# Fitting a nanobody to a TfoX N-terminal domain

The target, a TfoX N-terminal domain-containing protein from Verrucomicrobiota, poses a problem of mixed chemistry. Aromatic and aliphatic side chains lie on its strands and loops beside both acidic and basic residues, so a binder must cover oily surface while leaving nearby charges either solvated or paired. Every structure and binding effect described here is a computational prediction, not a measurement.

Target sequence: MRDIPFGKTIKIHPLAWLWEPLEGDPSFMLRSMFGGKAAYLDGKLMLFFFKGEESEWRGMCVCTGHEHHESLIADFPALAPHPVLPKWLYLQEEHERFESVAEKIVALARRRDPRLGVIGKPRRKRGKGKRTAERSAPGRRTRRGRDL

Starting nanobody (VHH): DVQLVESGGGLVQPGGSLRLSCAASGRTFSELIFGWFRQAPGKAREFVVAIDENDNTLDAVSLEGRFTISRDNAKNTVYLQINSLRPEDTAVYYCASASPSNAMRFIFTGGAAYWGQGTLVTVSS

The two are predicted to dock like this:
């Protein structure tokens, strides 16, 4: 049961069901980023779950390096390089196979597939509390580190 | 509604540095995301870098980390630090802002955003 202060509404991310299998991992950390949720395992940014008002702007990014794009797209043809942030691969929610492909990719992240995950550049928030952590699995607390 | 005014553009030498400012007016500055875009002569406008309400940043990989965005919520101002300037960085630089719920559309297309008028940066060859 969540403790919700009077007058506050907890906003449930529509893709939260995708990262739920990761919440039991001791290294799991979830952070708010650009209107979505960034999922970390072992201090690496693995996946980014983005939200938009229209379905074409909702979905999941696979955080990886350019050297892994060909292999990942061969395994998951629904992935495409992000047109503005080409290091990332993205999967739009409106893709007809979104759910099955997204679940398989989350399973790869859970198993620490070496093609997934990027090391974040250390970037501390300034002018606000030192840390604003989203609710995440207990025992998971990363040192400062955040990557794009 | 948000109004954005850029300043700090001008003529700079290659290899130099420049800091652009974007003064924002309107409510909810601390709840918005901001980005810098640029448009070189004869080219489409392109994404440079963005910062969200929690100070997370994203930048275009082709810019090799030479562009750093920051924000100061007390001054309602967003900054762009440009280092190691090159002639191809010559462009009109635009500050833009969007709500976090439109972040991906904003980054992908510049849509669903409020825009400044732009400030010209010229890097002499």
């Amino acid at each position: 049961m969540r403790d919700i202060p009077f007058g506050k509404t907890i906003k449930i991310h529509p893709l939260a069901w995708l990262w739920e299998p990761l919440e039991g991992d001791p290294s799991f950390m979830l952070r708010s980023m650009f209107g979505g949720k960034a999922a970390y395992l072992d201090g690496k940014l693995m996946l980014f779950f983005f939200k938009g008002e229209e379905s074409e702007w909702r979905g999941m990014c696979v955080c990886t390096g350019h050297e892994h794009h060909e292999s990942l797209i061969a395994d998951f043809p629904a992935l495409a390089p992000h047109p503005v942030l080409p290091k990332w691969l993205y999967l739009q929610e409106e893709h007809e196979r979104f759910e099955s492909v997204a679940e398989k990719i989350v399973a790869l992240a859970r198993r620490r597939d070496p093609r997934l995950g990027v090391i974040g550049k250390p970037r501390r928030k300034r002018g606000k509390g030192k840390r604003t952590a989203e609710r995440s699995a207990p025992g998971r607390r990363t040192r400062r580190g955040r990557d794009l | 509604d948000v109004q954005l005014v850029e300043s700090g553009g001008g003529l700079v030498q290659p290899g130099g540095s420049l800091r652009l400012s974007c003064a924002a007016s309107g409510r909810t500055f601390s709840e918005l995301i901001f980005g810098w875009f640029r448009q070189a002569p004869g080219k489409a406008r392109e994404f440079v870098v963005a910062i969200d309400e929690n100070d997370n940043t994203l930048d275009a990989v082709s810019l090799e980390g030479r562009f750093t965005i920051s924000r100061d919520n007390a001054k309602n101002t967003v900054y762009l630090q440009i280092n190691s300037l090159r002639p191809e960085d010559t462009a009109v630089y635009y500050c833009a802002s969007a709500s976090p719920s439109n972040a991906m559309r904003f980054i992908f297309t510049g849509g669903a955003a409020y825009w400044g008028q732009g400030t010209l940066v010229t890097v002499s060859s």

Numbering is sequential along each chain rather than by an antibody scheme. All edits are to the binder, and each mutant is made from the running best.

## CDR2 and CDR3 around target Phe34 and Trp57

The first mutant combines D52H, L58P and R105Y. In CDR2, Asp52 rests on target Phe34 and hydrogen-bonds to its backbone, while Leu58 touches target Phe34, Leu85, Trp88 and Leu148. In CDR3, Arg105 pairs with target Glu54 and lies against target Trp57. As a result of these edits, predicted affinity falls sharply. No reliable pose emerges, plausibly because three attachment points change at once.

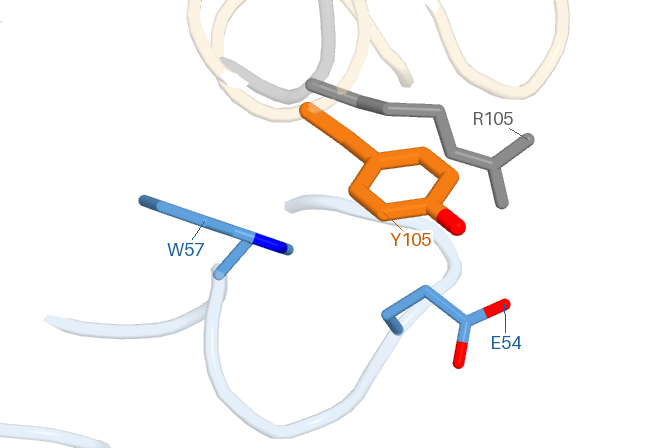
R105Y beside target Glu54 and Trp57, with the old side chain gray, the new one orange and target residues blue. Here and below, any dashes link polar atoms that lie close in one sampled model; the description keeps to bonds found in a majority of the models.

N102K and M104Y alter CDR3, where Asn102 grazes target Glu53 and Met104 lies on the target's strand residues Phe48 and Phe50. The computed verdict is detrimental. Lys102 gains a salt bridge to that glutamate, but Tyr104 trades target Phe48 for Gly52 and Trp57. The pose shifts, Arg105 loses both partners, and Ile107 leaves target Val84, losses that probably outweigh the new charge pair.

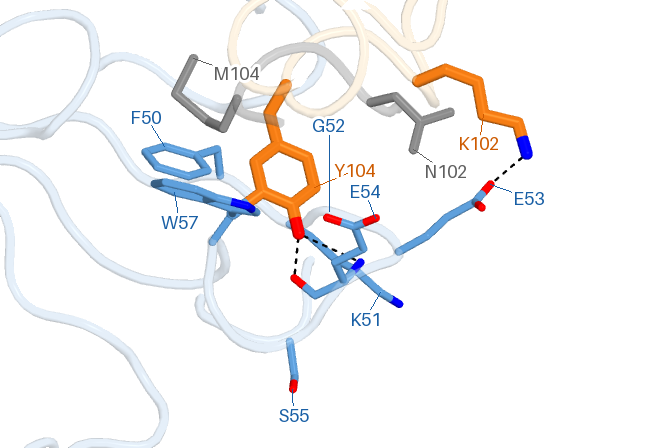
M104Y and N102K near target Phe50, Gly52, Glu53 and Trp57.

N56I and L58Y replace the CDR2 leucine and an asparagine that touches target Met33 and hydrogen-bonds to target Arg146 and the Ser32 backbone. Predicted binding trails that of the running best. Ile56 meets target Met33 and Phe34 but makes neither hydrogen bond, a likely cost. In the altered pose, Tyr58 also misses target Trp88, and Met104 loses target Phe48.

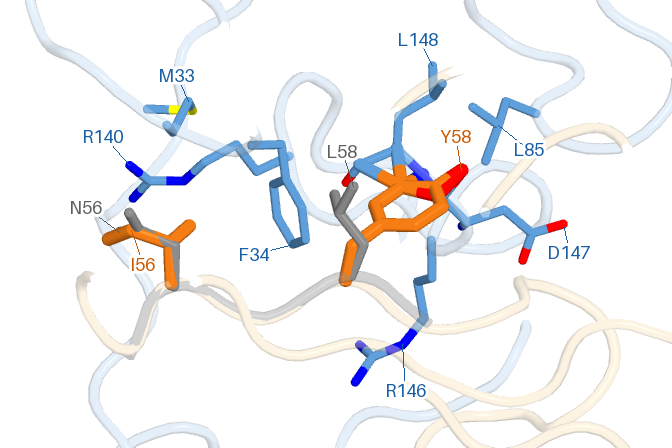
L58Y and N56I near target Met33, Phe34, Leu85 and Arg146, with the old binder laid onto the new pose.

## The CDR2 rim and the aromatic cluster

D55G and D59S remove two CDR2 carboxylates, the first brushing target Arg123 and Arg126, the second target Leu85 and Leu148. The predicted change in binding is an increase, and both edits are carried forward. Gly55 has no persistent contact and Ser59 only skims target Leu85, so these contacts do not explain the gain, which comes with a shift in pose.

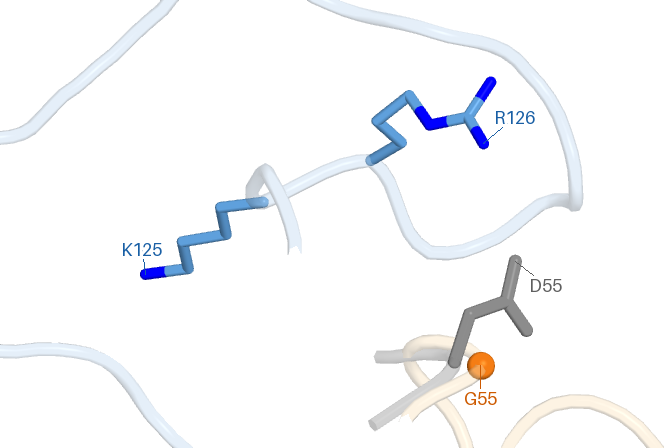
D55G beside target Lys125 and Arg126.

Next come N54H, T57Y and F108W. Asn54 and Thr57 lightly touch target Ser32 and Phe34, respectively, while Phe108 of CDR3 sits among target Trp57, His82, Pro83 and Tyr90. With these edits, modelled affinity increases, and the mutant becomes the running best. The pose adjusts, His54 settles against target Ser32, and Tyr57 remains marginal. Trp108 keeps the old partners and adds target Phe50, suggesting that the larger indole fills this cluster better, although its contribution is not isolated.

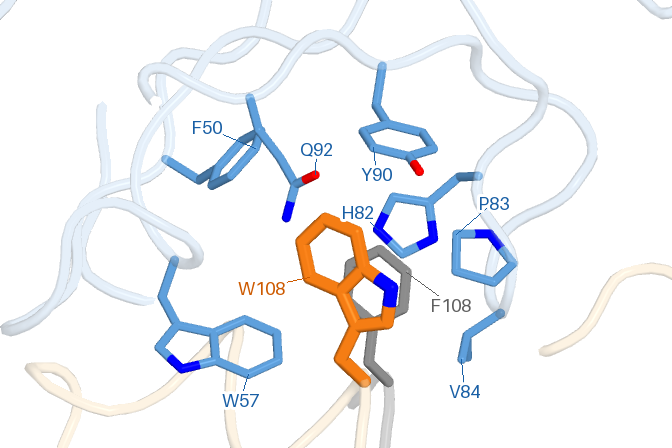
F108W among target Phe50, Trp57, His82, Pro83 and Tyr90.

D52F and W108V replace that indole and the aspartate bonded to the target Phe34 backbone. The pair is predicted to be severely detrimental. The complex cannot be modelled with confidence, but phenylalanine has no side-chain hydrogen bond to offer, and valine is probably too short to span the cluster.

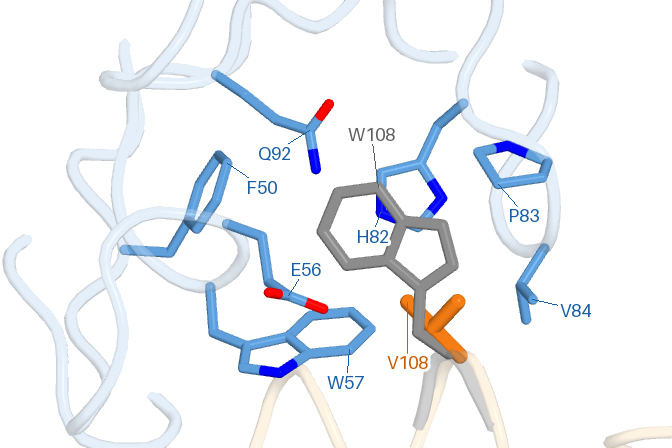
W108V near target Phe50, Trp57 and His82, with the mutant laid onto the earlier design's pose.

## The hydrophobic surface from target Phe34 to Val84

I51A, H54R and I107F involve Ile51, which grazes target Phe34, His54, which rests on target Ser32, and Ile107, which bridges target Phe34 and Val84. Computed binding falls far behind that of the running best. Ala51 and Arg54 keep similar contacts, but the pose moves and Phe107 loses target Val84. A flat ring may fit between these loops less well than a branched chain.

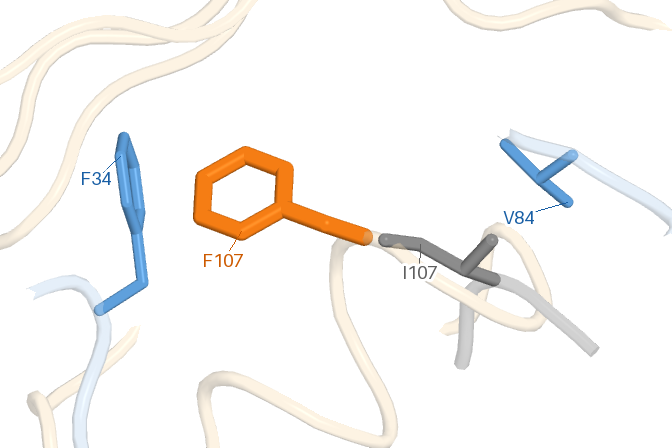
I107F beside target Phe34 and Val84.

N102Y, I107W and W108L change the same bridging isoleucine, the tryptophan in the aromatic cluster, and Asn102, now without a stable partner. The prediction is a large decrease in binding. Tyr102 gains target Glu53 and Trp107 keeps both partners, whereas Leu108 gives up target Phe50 and Tyr90 for Val84. Poorer coverage of the cluster is a plausible cause.

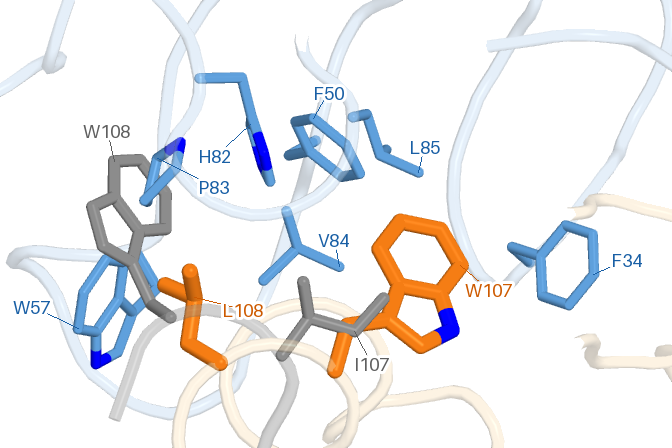
W108L and I107W among target Phe34, Phe50, Trp57 and Val84.

I51T, L58Y and N102D alter the peripheral Ile51 and Asn102 along with Leu58, which lies against target Phe34, Leu85 and Trp88. Expected affinity drops steeply as a result. Thr51 and Asp102 make only glancing contacts. In a shifted pose, Tyr58 adds target Leu148 and Val84, including a hydrogen bond to the latter's backbone, and Trp108 also reaches that valine. Yet Tyr58 again loses target Trp88, hinting that leucine fits this recess better.

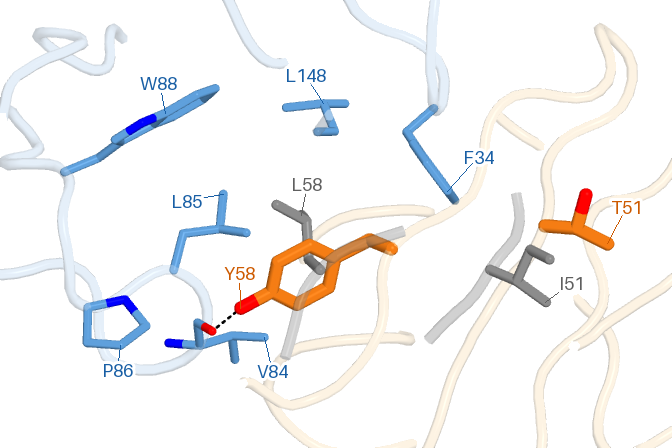
L58Y and I51T near target Phe34, Val84, Leu85 and Trp88.

H54D, M104F and I107L replace the histidine on target Ser32, the methionine on target Phe48 and Phe50, and the isoleucine on target Phe34 and Val84. The modelled effect is strongly detrimental. As the binder moves, Asp54 disengages, Phe104 exchanges target Phe48 for His82, and Leu107 loses target Val84. Leucine and isoleucine are isomers, so shape may matter at 107, though any of these losses could contribute.

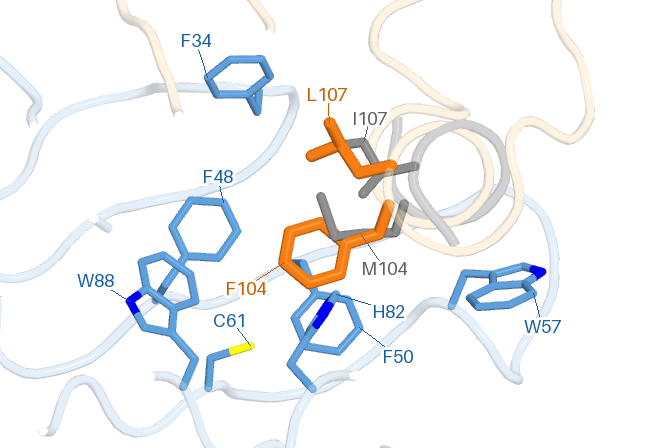
M104F and I107L near target Phe34, Phe48, Phe50 and His82.

I33N and T109P change a CDR1 contact with target Phe34 and a CDR3 contact with target Trp57. Predicted binding is far below that of the running best. Asn33 loses its hold, and Pro109 moves to target Pro83 and Val84. The new pose brings Met104 to target Phe34 and pairs Arg105 with target Glu53, but these gains apparently cannot offset lost nonpolar packing or a constrained CDR3 backbone.

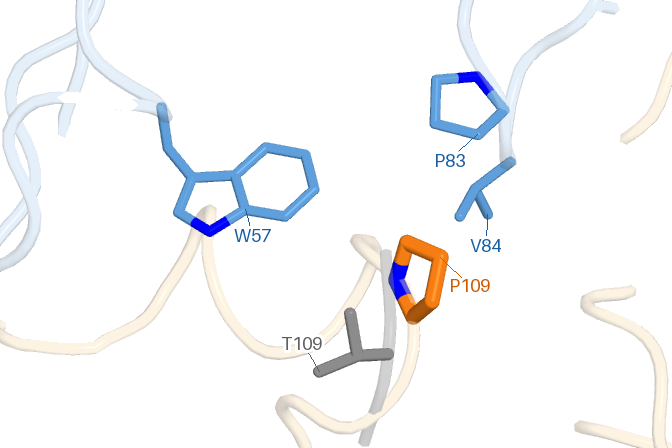
T109P beside target Trp57, Pro83 and Val84.

## The strand face under CDR3

I51W and M104F put rings in place of Ile51, at the fringe of target Phe34, and Met104, on target Phe48 and Phe50. The computed change in binding is a decrease. Trp51 stays peripheral, while Phe104 keeps both partners and adds target Cys61. The contacts leave this result unexplained, though flexible methionine may conform better to the strands.

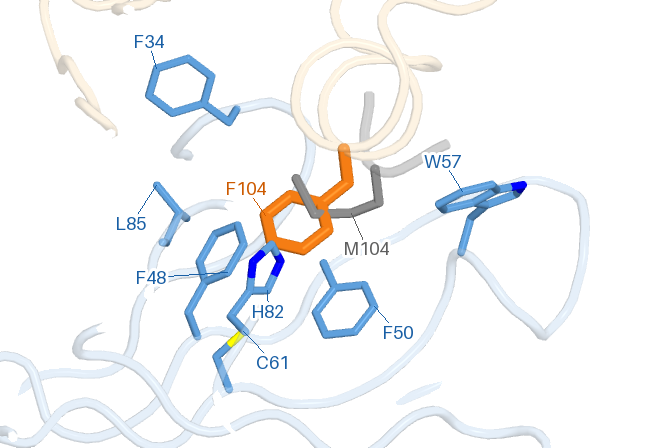
M104F near target Phe48, Phe50 and Cys61.

E31Y, H54T and W108M replace an unengaged CDR1 glutamate, the histidine on target Ser32, and the tryptophan in the aromatic cluster. Together they lower predicted affinity. Tyr31 finds no partner, Thr54 scarcely reaches the serine, and Met108 gains target Val84 but loses Phe50 and Tyr90. Like leucine, methionine seems a poor substitute for the broad indole face.

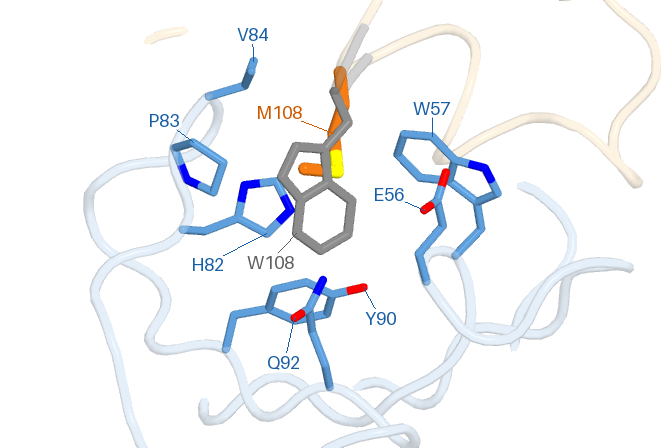
W108M among target Trp57, His82, Val84 and Tyr90.

## The charged flanks and the adjoining core

I33V, S59D and A112R involve Ile33 on target Phe34, Ser59 at the edge of target Leu85, and Ala112, a CDR3 residue with no lasting contact. The computed verdict is beneficial, and all three edits join the running best. Val33 preserves its packing, while Asp59 and Arg112 form salt bridges with target Lys121 and Glu54, respectively. In the shifted pose, His54 and Asn56 engage target Arg123, and Gly55 makes a backbone-to-backbone hydrogen bond with target Arg124. Charge matching on both flanks probably helps. Asp59 restores a residue removed in an earlier improvement, so its value may depend on context.

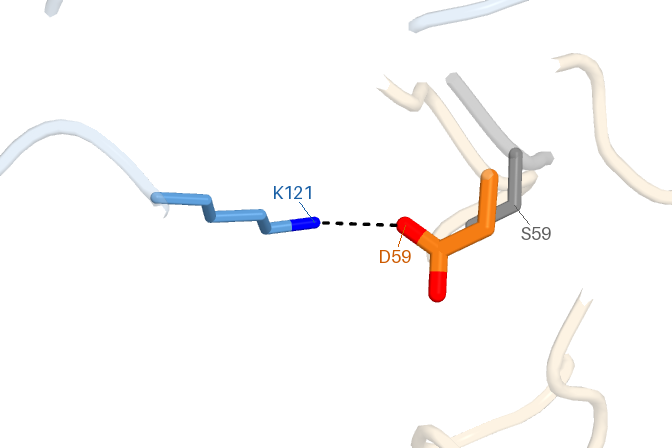
S59D beside target Lys121.

I51W, G55Q and W108S replace that glycine, the tryptophan in the cluster, and Ile51, which skims target Phe34 and Arg124. Modelled binding falls far short of the running best. Trp51 and Gln55 lie against target Arg123, which His54 and Asn56 release, and the backbone bond to target Arg124 disappears. Ser108 offers only a hydrogen bond to target Trp57, and Phe47 leaves target Val84. New contacts by His54 and Met104 in the rearranged pose seem insufficient to compensate.

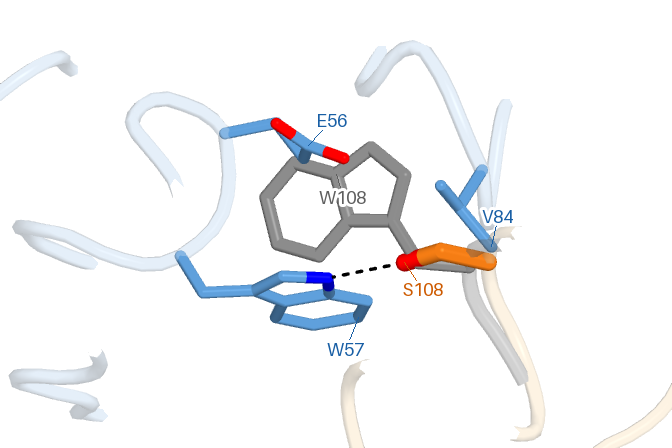
W108S near target Glu56, Trp57 and Val84, with the old binder laid onto the new pose.

D52P, R105T and R112Q remove the aspartate bonded to target Phe34 and both arginines paired with target Glu54. A large decrease in binding is predicted. Pro52 touches target Met33 and Phe34, Thr105 hydrogen-bonds to target Trp57, and Gln112 is unengaged. Binder Glu53 takes over the aspartate's hydrogen bond, but the pose shifts and His54 and Gly55 lose their partners. Weakening both flanks is the likely cause.

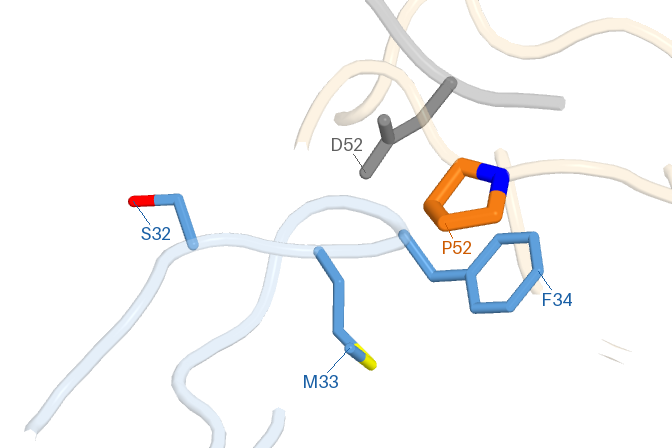
D52P beside target Ser32, Met33 and Phe34.

M104I and W108Y exchange the methionine on target Phe48 and Phe50 and the tryptophan spanning the neighbouring cluster. As a result, computed affinity decreases greatly. Ile104 retains only target Phe50, while Tyr108 gains target Val84 but loses Phe50, His82 and Tyr90. Binder Leu58 also leaves target Met33 and Trp88. Hydrophobic or aromatic character alone appears insufficient at these positions.

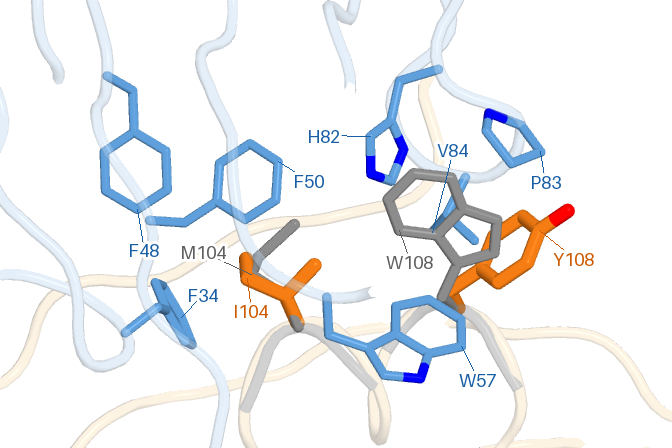
W108Y and M104I among target Phe48, Phe50, Trp57 and His82.

## The interface as a whole

The best design overall carries I33V, N54H, D55G, T57Y, F108W and A112R, with Asp59 restored. Its interface is confidently modelled, and it is predicted to bind far better than the starting nanobody.

Final sequence: DVQLVESGGGLVQPGGSLRLSCAASGRTFSELVFGWFRQAPGKAREFVVAIDEHGNYLDAVSLEGRFTISRDNAKNTVYLQINSLRPEDTAVYYCASASPSNAMRFIWTGGRAYWGQGTLVTVSS

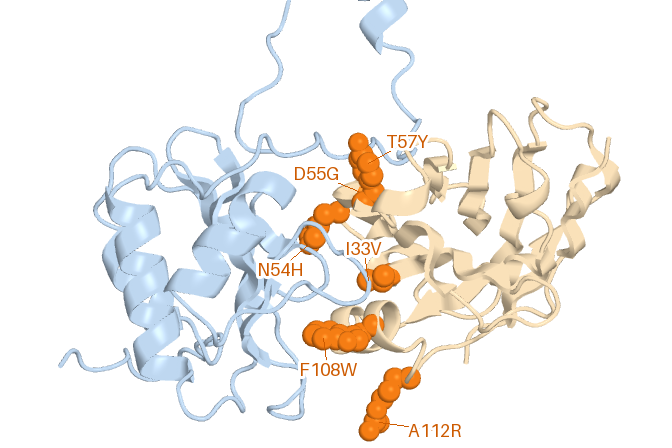
The final complex, with the target pale blue, the binder pale orange and side chains that differ from the start as orange spheres.

The predictions favor a closely fitted hydrophobic core, although no edit is tested alone and each positional preference is an inference. Binder position 108 suits a broad indole covering target Phe50, Trp57, His82, Pro83 and Tyr90, and position 104 a flexible methionine on target Phe48 and Phe50. Target Phe34 is best surrounded by the binder's aliphatic Val33, Ala50, Leu58, Ala103 and Ile107, with small polar side chains at 52 and 56 bonding to the nearby target backbone.

Around this core, the predictions favor complementary charge: arginines at 105 and 112 for target Glu54, and aspartate at 59 for target Lys121, with glycine at 55 against the basic loop's backbone. They disfavor combinations that shrink Trp108, put rings at 58, 104 or 107, alter the branching at 104 or 107, make position 33 polar, or strip away these hydrogen bonds and salt bridges.